# Side-chain requirements of a minibinder against gluconokinase

Gluconokinase is the enzyme that phosphorylates gluconate using ATP.

Target sequence: MRSLIPALVIMGVAGCGKSSVGQALCRLNGATPIEGDAFHPPENIRKMSAGIPLTDEDRSGWLGVLCEELRRAVAAGRRPVLACSALKRSYRERLREAVPGLGFVYLELTPAVAARRVAERPGHFMPASMIDSQFATLEAPHGEPLTLVLDASRQDVPQLAAAIDAWWRRQQPEP

The site has three parts: a glycine-rich loop and adjoining helix from Val13 to Gln23, a largely helical stretch from Glu35 to Ser49, and a mostly looped segment from Arg121 to Met130. The binder is a helical protein of 63 residues.

Starting design: MEELQRHIASVLGDDDALWEAIRELARRAVEGDPDAYEVYKEAMRAYYAKYGNDNLWYILFHQ

Predicted structure:
Amino acid sequence: MRSLIPALVIMGVAGCGKSSVGQALCRLNGATPIEGDAFHPPENIRKMSAGIPLTDEDRSGWLGVLCEELRRAVAAGRRPVLACSALKRSYRERLREAVPGLGFVYLELTPAVAARRVAERPGHFMPASMIDSQFATLEAPHGEPLTLVLDASRQDVPQLAAAIDAWWRRQQPEP
Amino acid sequence: MEELQRHIASVLGDDDALWEAIRELARRAVEGDPDAYEVYKEAMRAYYAKYGNDNLWYILFHQ
Repeated sequence: MRSLIPALVIMGVAGCGKSSVGQALCRLNGATPIEGDAFHPPENIRKMSAGIPLTDEDRSGWLGVLCEELRRAVAAGRRPVLACSALKRSYRERLREAVPGLGFVYLELTPAVAARRVAERPGHFMPASMIDSQFATLEAPHGEPLTLVLDASRQDVPQLAAAIDAWWRRQQPEP
Repeated sequence: MEELQRHIASVLGDDDALWEAIRELARRAVEGDPDAYEVYKEAMRAYYAKYGNDNLWYILFHQ
């Protein structure tokens, strides 16, 4: 029986290129990009705007909205590609429960590479403490089902998008 | 909803104005305006294309 992956999540820490890679993939193969950060419910927006940390319950509400967006796009005959950090295994399991056959692509960076990319940015947008926090939260998805791991430190955006597209096509055997 | 969409379109050449419009849409969405929430999501997509995924939450929420 063929494995069908109707939707993907591009995951990883800040600086890994989730959005850029997701957009490039969708330009390459006609899939539909979804930016996870655009779908925070208003309650989360209020907290984030006020500098109040989100709780696991707050993230659960957000993940619920993302699940709905993925399901809606699949039901409409689209192939959604969601950019979402998805750092904890429990977050990924929630998304998998909502979308049978959901695939994940982990754009892996080491802390050293992530820190260097932040240090090289004009204006020093992201403090090192934010990078450390994300790595402390990250539960790397190695060995999880329907999951591709790519080394984002050694490949540029077009290369990563092409690798994802090739992997995604292999999950659907030819008739 | 059309007035909010026209405002976003009118500031798409000006990053500071666009960012301020996004913050105002977020404020109105928090106050319960569902049209503002829908336009907010549209505007975030436009801003996202310019800045990528790795800066969006920092720019919006860590000023």

All structures and binding effects described here are predicted by computation, not measured in a laboratory. Each step modifies the best design so far and is compared with it, and substitutions are carried forward only where stated.

## The face around target Phe39 and Ile45

The first step, W57E, replaces a tryptophan in binder helix 4 that only grazes target Asp37. The ranking is essentially unchanged, so tryptophan stays. In a shifted pose, Glu57 meets target Met48 and forms a salt bridge with target Arg59, while binder Tyr37 loses its hydrogen bond to the target backbone. These gains and losses may cancel.

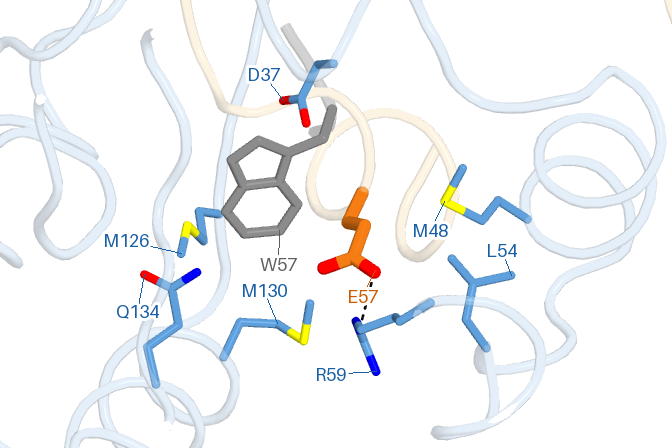
W57E near target Asp37, Met48 and Arg59, with the old side chain gray, the new one orange and target residues blue. In every panel, a dashed line is a polar contact in that particular model; the description keeps to bonds found in a majority of the models.

K41T shortens a helix 3 lysine that rests against target Phe39. Predicted affinity is lower. The variant cannot be placed reliably, but threonine plausibly lacks the reach of lysine's hydrocarbon stem.

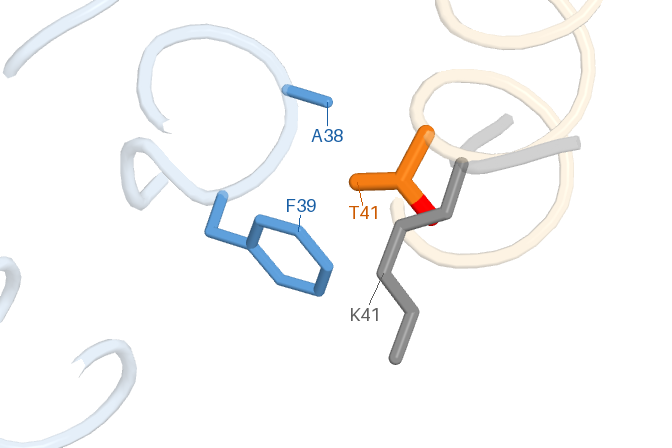
K41T beside target Ala38 and Phe39.

Binder Tyr37, also in helix 3, lies against target His40, Pro42 and Ile45 and hydrogen-bonds to the His40 backbone. Y37F, which removes only its hydroxyl, ranks worse. The pose is uncertain, though loss of that bond is the simplest explanation.

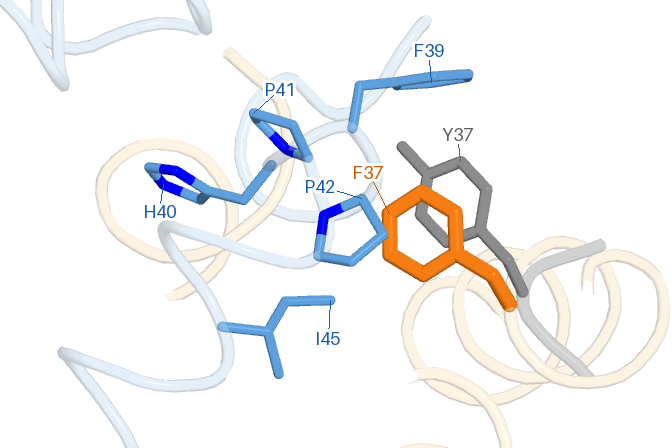
Y37F laid onto the earlier pose, near target His40, Pro42 and Ile45.

Y37Q exchanges the same ring, with its contacts around target His40, for a flexible amide. This variant scores below the best design so far and has no dependable pose. Hydrogen-bonding capacity alone seems insufficient here.

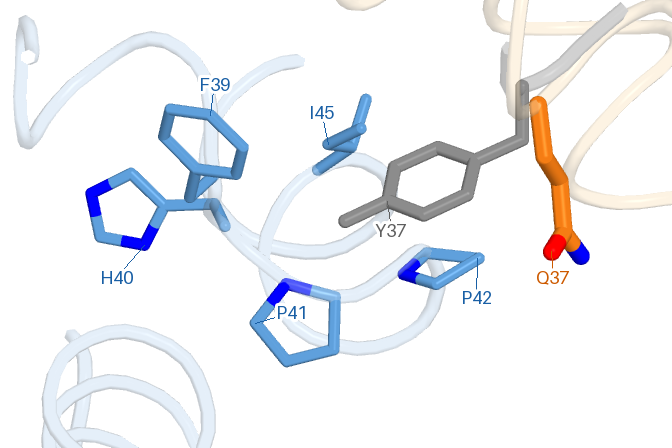
Y37Q overlaid on the earlier pose, beside target His40, Pro42 and Ile45.

The next step pairs V30Y with D54H. Binder Val30 touches target Ile45 and Arg46, while binder Asp54 hydrogen-bonds to the glycine-rich loop and forms salt bridges with target Lys18 and Arg121. The pair ranks lower, and its geometry is unresolved. Either added bulk or lost negative charge could be responsible.

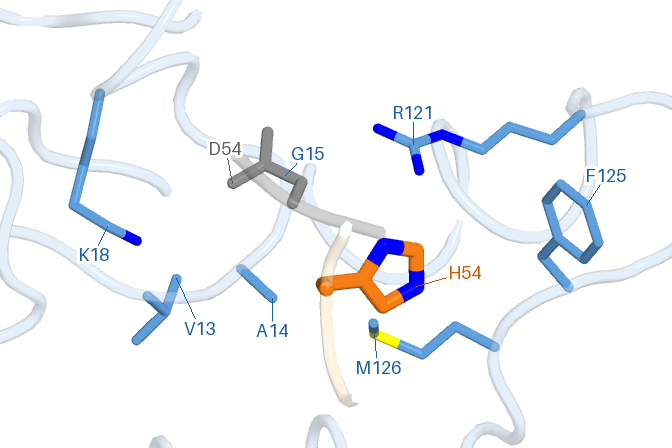
D54H laid onto the earlier pose, near target Gly15, Lys18 and Arg121.

A29Q enlarges a helix 2 alanine in marginal contact with target Pro42. It is predicted to diminish binding. No trustworthy pose emerges, so crowding is only a possible cause.

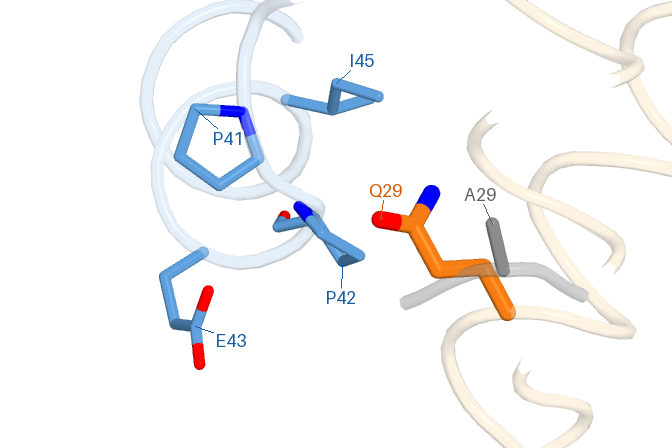
A29Q superimposed on the earlier pose, near target Pro41, Pro42 and Glu43.

K41F places an aromatic ring where the binder's lysine meets target Phe39. The design ranks worse, with no clear placement. Since threonine also falls short, the position may favor a long, flexible or positively charged side chain.

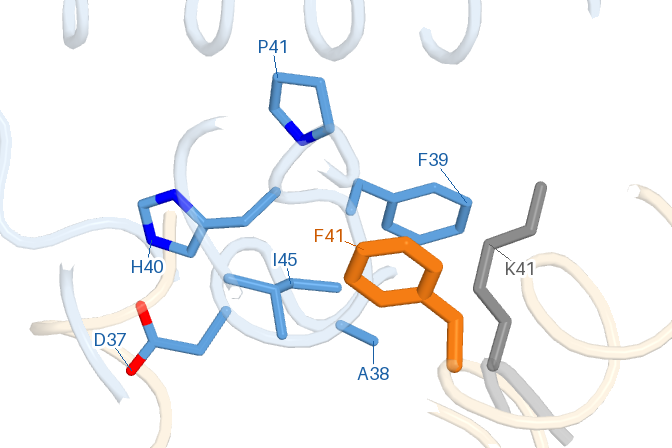
K41F laid onto the earlier pose, beside target Ala38, Phe39 and His40.

## The flanks near target Arg121 and Ser20

D15E and W19I together alter two helix 2 residues that have no stable contact with the target. The variant ranks far higher, and both substitutions are carried forward. The pose shifts: Glu15 forms a salt bridge with target Arg121, and Ile19 brushes target His124. Binder Asn53 and Phe61 also gain packing against target Arg121 and Ile45, respectively. The longer acid or the removal of a bulky ring may allow a better fit, but their contributions cannot be separated.

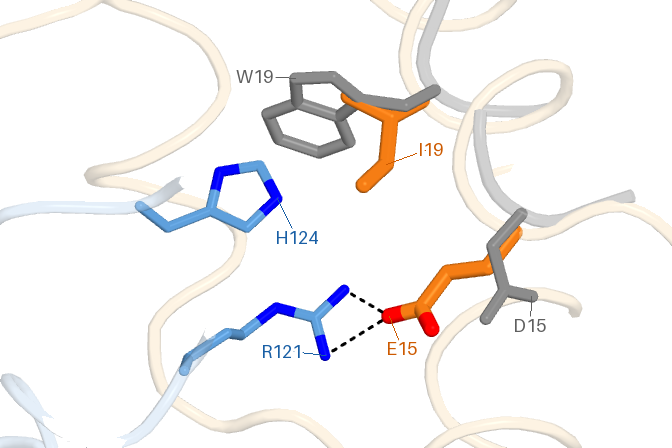
D15E and W19I near target Arg121 and His124, with the old binder laid onto the new pose.

A26F and G52H enlarge two small binder residues: Ala26, which skims target Ile45, and Gly52, whose backbone hydrogen-bonds to target Ser20. Predicted affinity is far lower. Either position may lack room for a ring, although no reliable pose is available to show this.

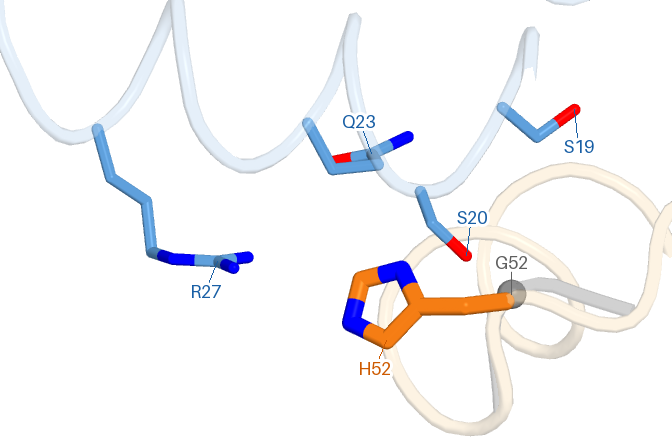
G52H overlaid on the earlier pose, near target Ser19, Ser20 and Gln23.

Y48R replaces a helix 3 tyrosine lying against target Ser19 and Glu35. It scores far below the best design so far. Arginine nevertheless keeps both contacts and adds salt bridges to target Glu35 and Asp37, so the contacts do not explain the result. Perhaps the ion pairs fail to repay the cost of stripping water from the charges.

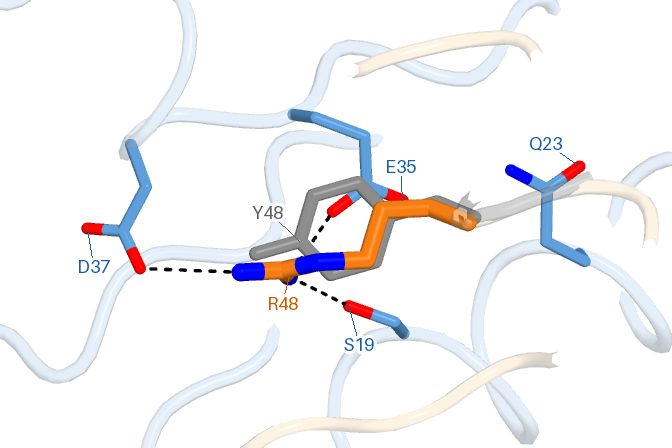
Y48R among target Ser19, Glu35 and Asp37.

## Contacts around target Pro42

A29G removes the binder methyl group that lightly touches target Pro42. The variant ranks lower. The light contact persists, and binder Glu15 even gains a hydrogen bond to target His124, so the cost may lie in glycine's tendency to destabilize helices. Alanine, unlike either replacement, is both small and helix-favoring.

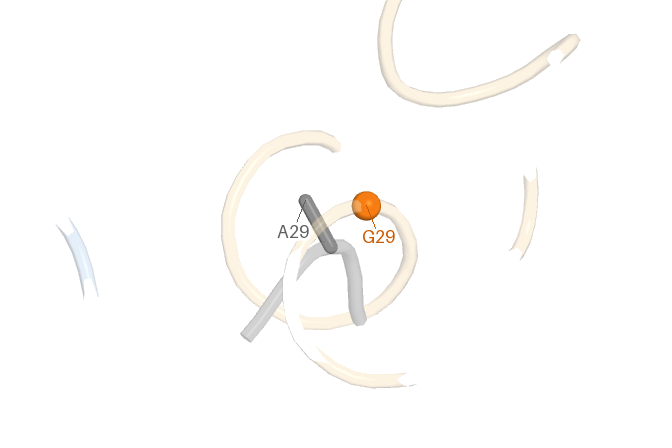
A29G, with no target residue close enough to be drawn.

Y37M puts a flexible, nonpolar chain in place of the tyrosine that bonds to target His40 and covers Pro42 and Ile45. Predicted affinity is lower. Methionine retains only the Ile45 contact, which suggests that ring and hydroxyl work together.

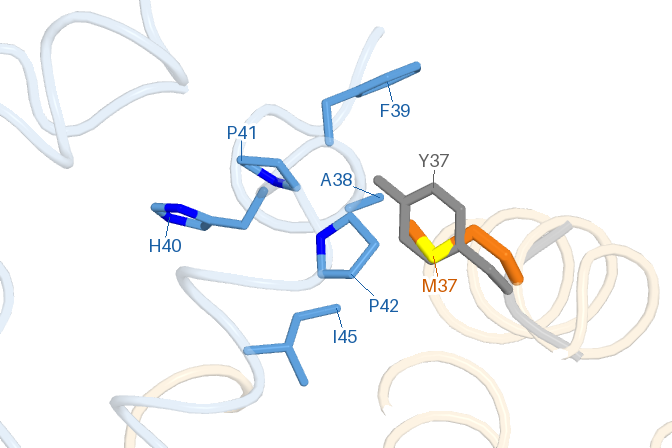
Y37M facing target His40, Pro42 and Ile45.

## Binder helix 4 and the preceding loop

A49D and Y58V are introduced together. Binder Ala49 sits at the fringe of target Gln23 and Arg27, whereas binder Tyr58 packs against target Met126, Pro127 and Met130. The combination ranks far worse. Asp49 remains peripheral, but Val58 merely grazes target Phe125. The binder also loses its Glu15 salt bridge and part of its Trp57 packing. Removing the tyrosine is the likelier cause, though no variant isolates it.

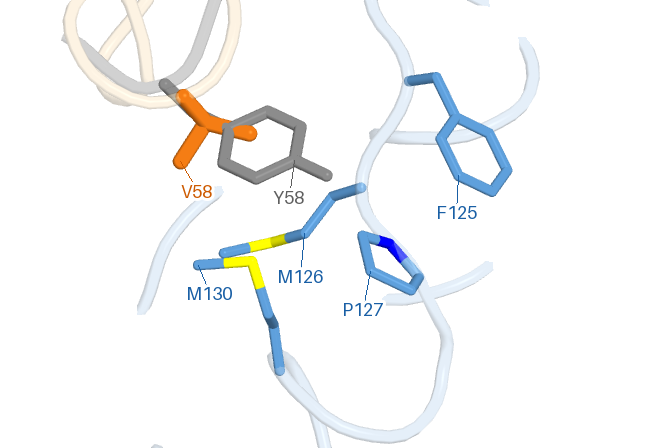
Y58V beside target Phe125, Met126, Pro127 and Met130.

G52Y changes only the loop glycine that bonds to target Ser20. The substitution is predicted to diminish binding. Tyr52 reaches target Gln23, but the Ser20 bond disappears, as does the packing of binder Asp54 against target Lys18. Glycine probably permits a loop shape that large residues disturb, consistent with the earlier variant containing G52H.

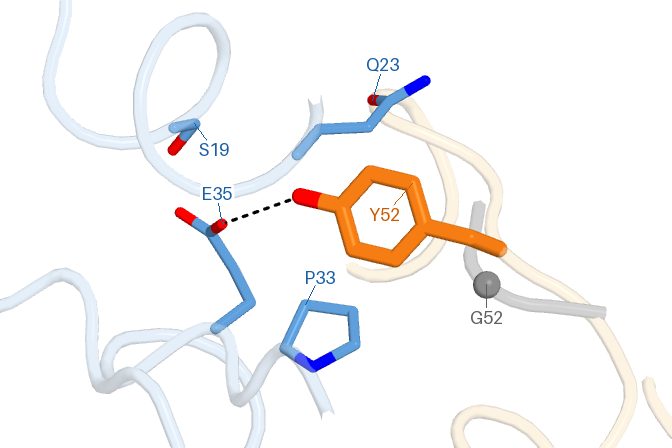
G52Y near target Ser19, Gln23 and Glu35, with the old binder laid onto the new pose.

W57E is now applied to the design carrying Glu15 and Ile19, where the tryptophan contacts target Asp37, His40, Ile45 and Met48. It ranks better and is retained. Glu57 keeps the Met48 contact and hydrogen-bonds to His40, although it lies near the like-charged Asp37 and binder Glu15 loses its salt bridge. The new bond or the reduced bulk may suit this pose. Given its neutral result in the first step, the value of this substitution appears to depend on the rest of the binder.

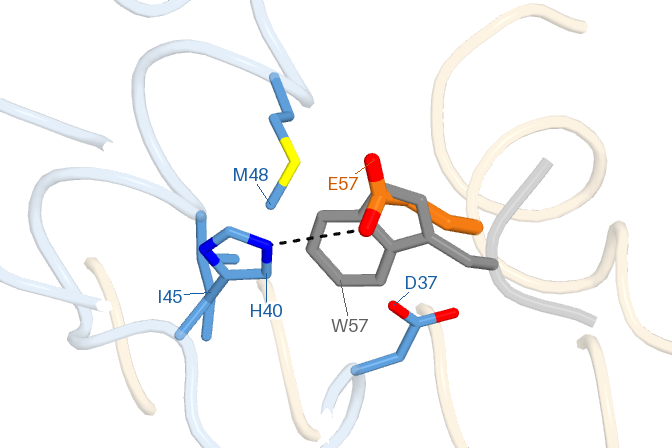
W57E among target Asp37, His40, Ile45 and Met48.

## The surface from target Asp37 to Ser49, and its margins

V30Q makes a polar residue of the helix 2 valine that touches target Ile45 and Arg46. The design ranks lower. Glutamine keeps only Arg46, and binder Asp54 loses its salt bridge to target Lys18. A compact nonpolar group is probably the better partner for Ile45.

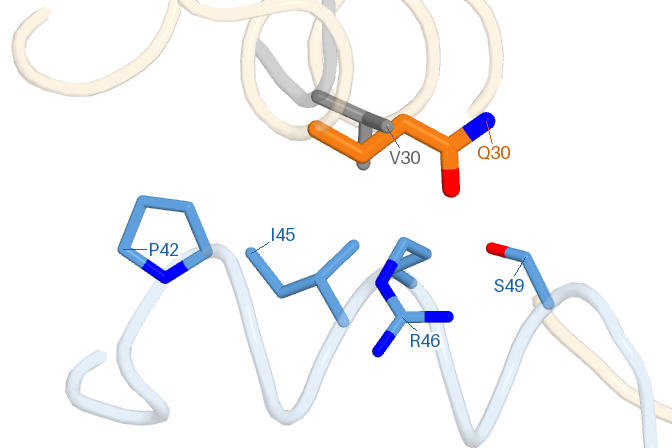
V30Q near target Ile45 and Arg46.

E57L replaces the glutamate that bonds to target His40, touches Met48 and sits close to Asp37. Predicted affinity is higher, and leucine is carried forward. It gives up the hydrogen bond but packs against both Asp37 and Met48, while binder Asp54 gains a bond to the backbone of target Gly15. Leucine likely relieves charge repulsion without restoring tryptophan's bulk.

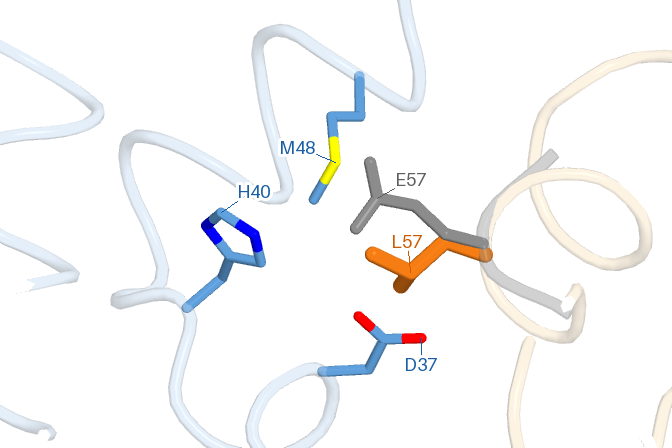
E57L beside target Asp37, His40 and Met48.

Y37W enlarges the binder ring that rests on target Pro42 and Ile45 and bonds to the His40 backbone. It ranks far lower. Tryptophan lies against target Pro41 and Pro42, losing the bond and the Ile45 contact, and binder Lys41 parts from target Phe39. The larger ring apparently cannot reproduce tyrosine's geometry.

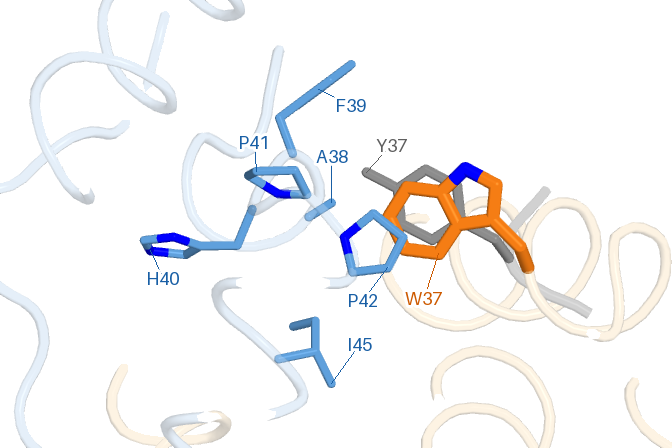
Y37W near target His40, Pro41, Pro42 and Ile45.

Y47V alters a helix 3 tyrosine with no persistent target contact. The variant scores below the best design so far. Valine makes no such contact either, so the interface offers no explanation; poorer helix stability or internal packing is possible.

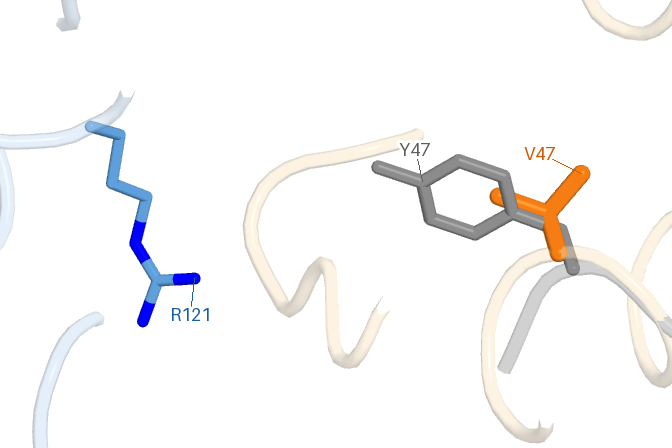
Y47V, with target Arg121 drawn.

## The interface as a whole

The best design overall carries D15E, W19I and W57L. It ranks far above the starting design, and its interface is predicted with confidence.

Final design: MEELQRHIASVLGDEDALIEAIRELARRAVEGDPDAYEVYKEAMRAYYAKYGNDNLLYILFHQ

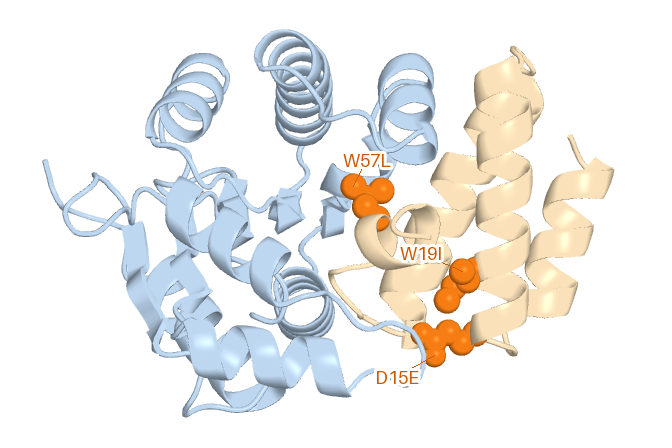
The final complex, with the target pale blue, the binder pale orange and side chains that differ from the start shown as orange spheres.

Along the target's helical stretch, the predictions favor a binder with tyrosine at position 37, whose ring covers target Pro42 and Ile45 while it bonds to the His40 backbone. Around it, they favor compact, nonpolar Val30, small Ala29, long Lys41 against target Phe39, and aromatic Tyr48 against target Ser19 and Glu35. Binder position 57 does best with a medium-sized nonpolar residue beside target Asp37 and Met48.

Elsewhere, the favored design keeps binder Gly52 at target Ser20, acidic Asp54 at the glycine-rich loop and target Lys18, and aromatic Tyr58 against target Met126, Pro127 and Met130. The evidence for Asp54 and Tyr58 comes from paired substitutions, as does the preference for Glu15 with Ile19.

The predictions disfavor every tested replacement of binder Tyr37 or Lys41, bulk at position 52, glutamine at 29 or 30, and residues with weaker helix preference at 29 or 47. They also argue against trading binder Tyr48 for arginine, even though the target offers acidic partners for it.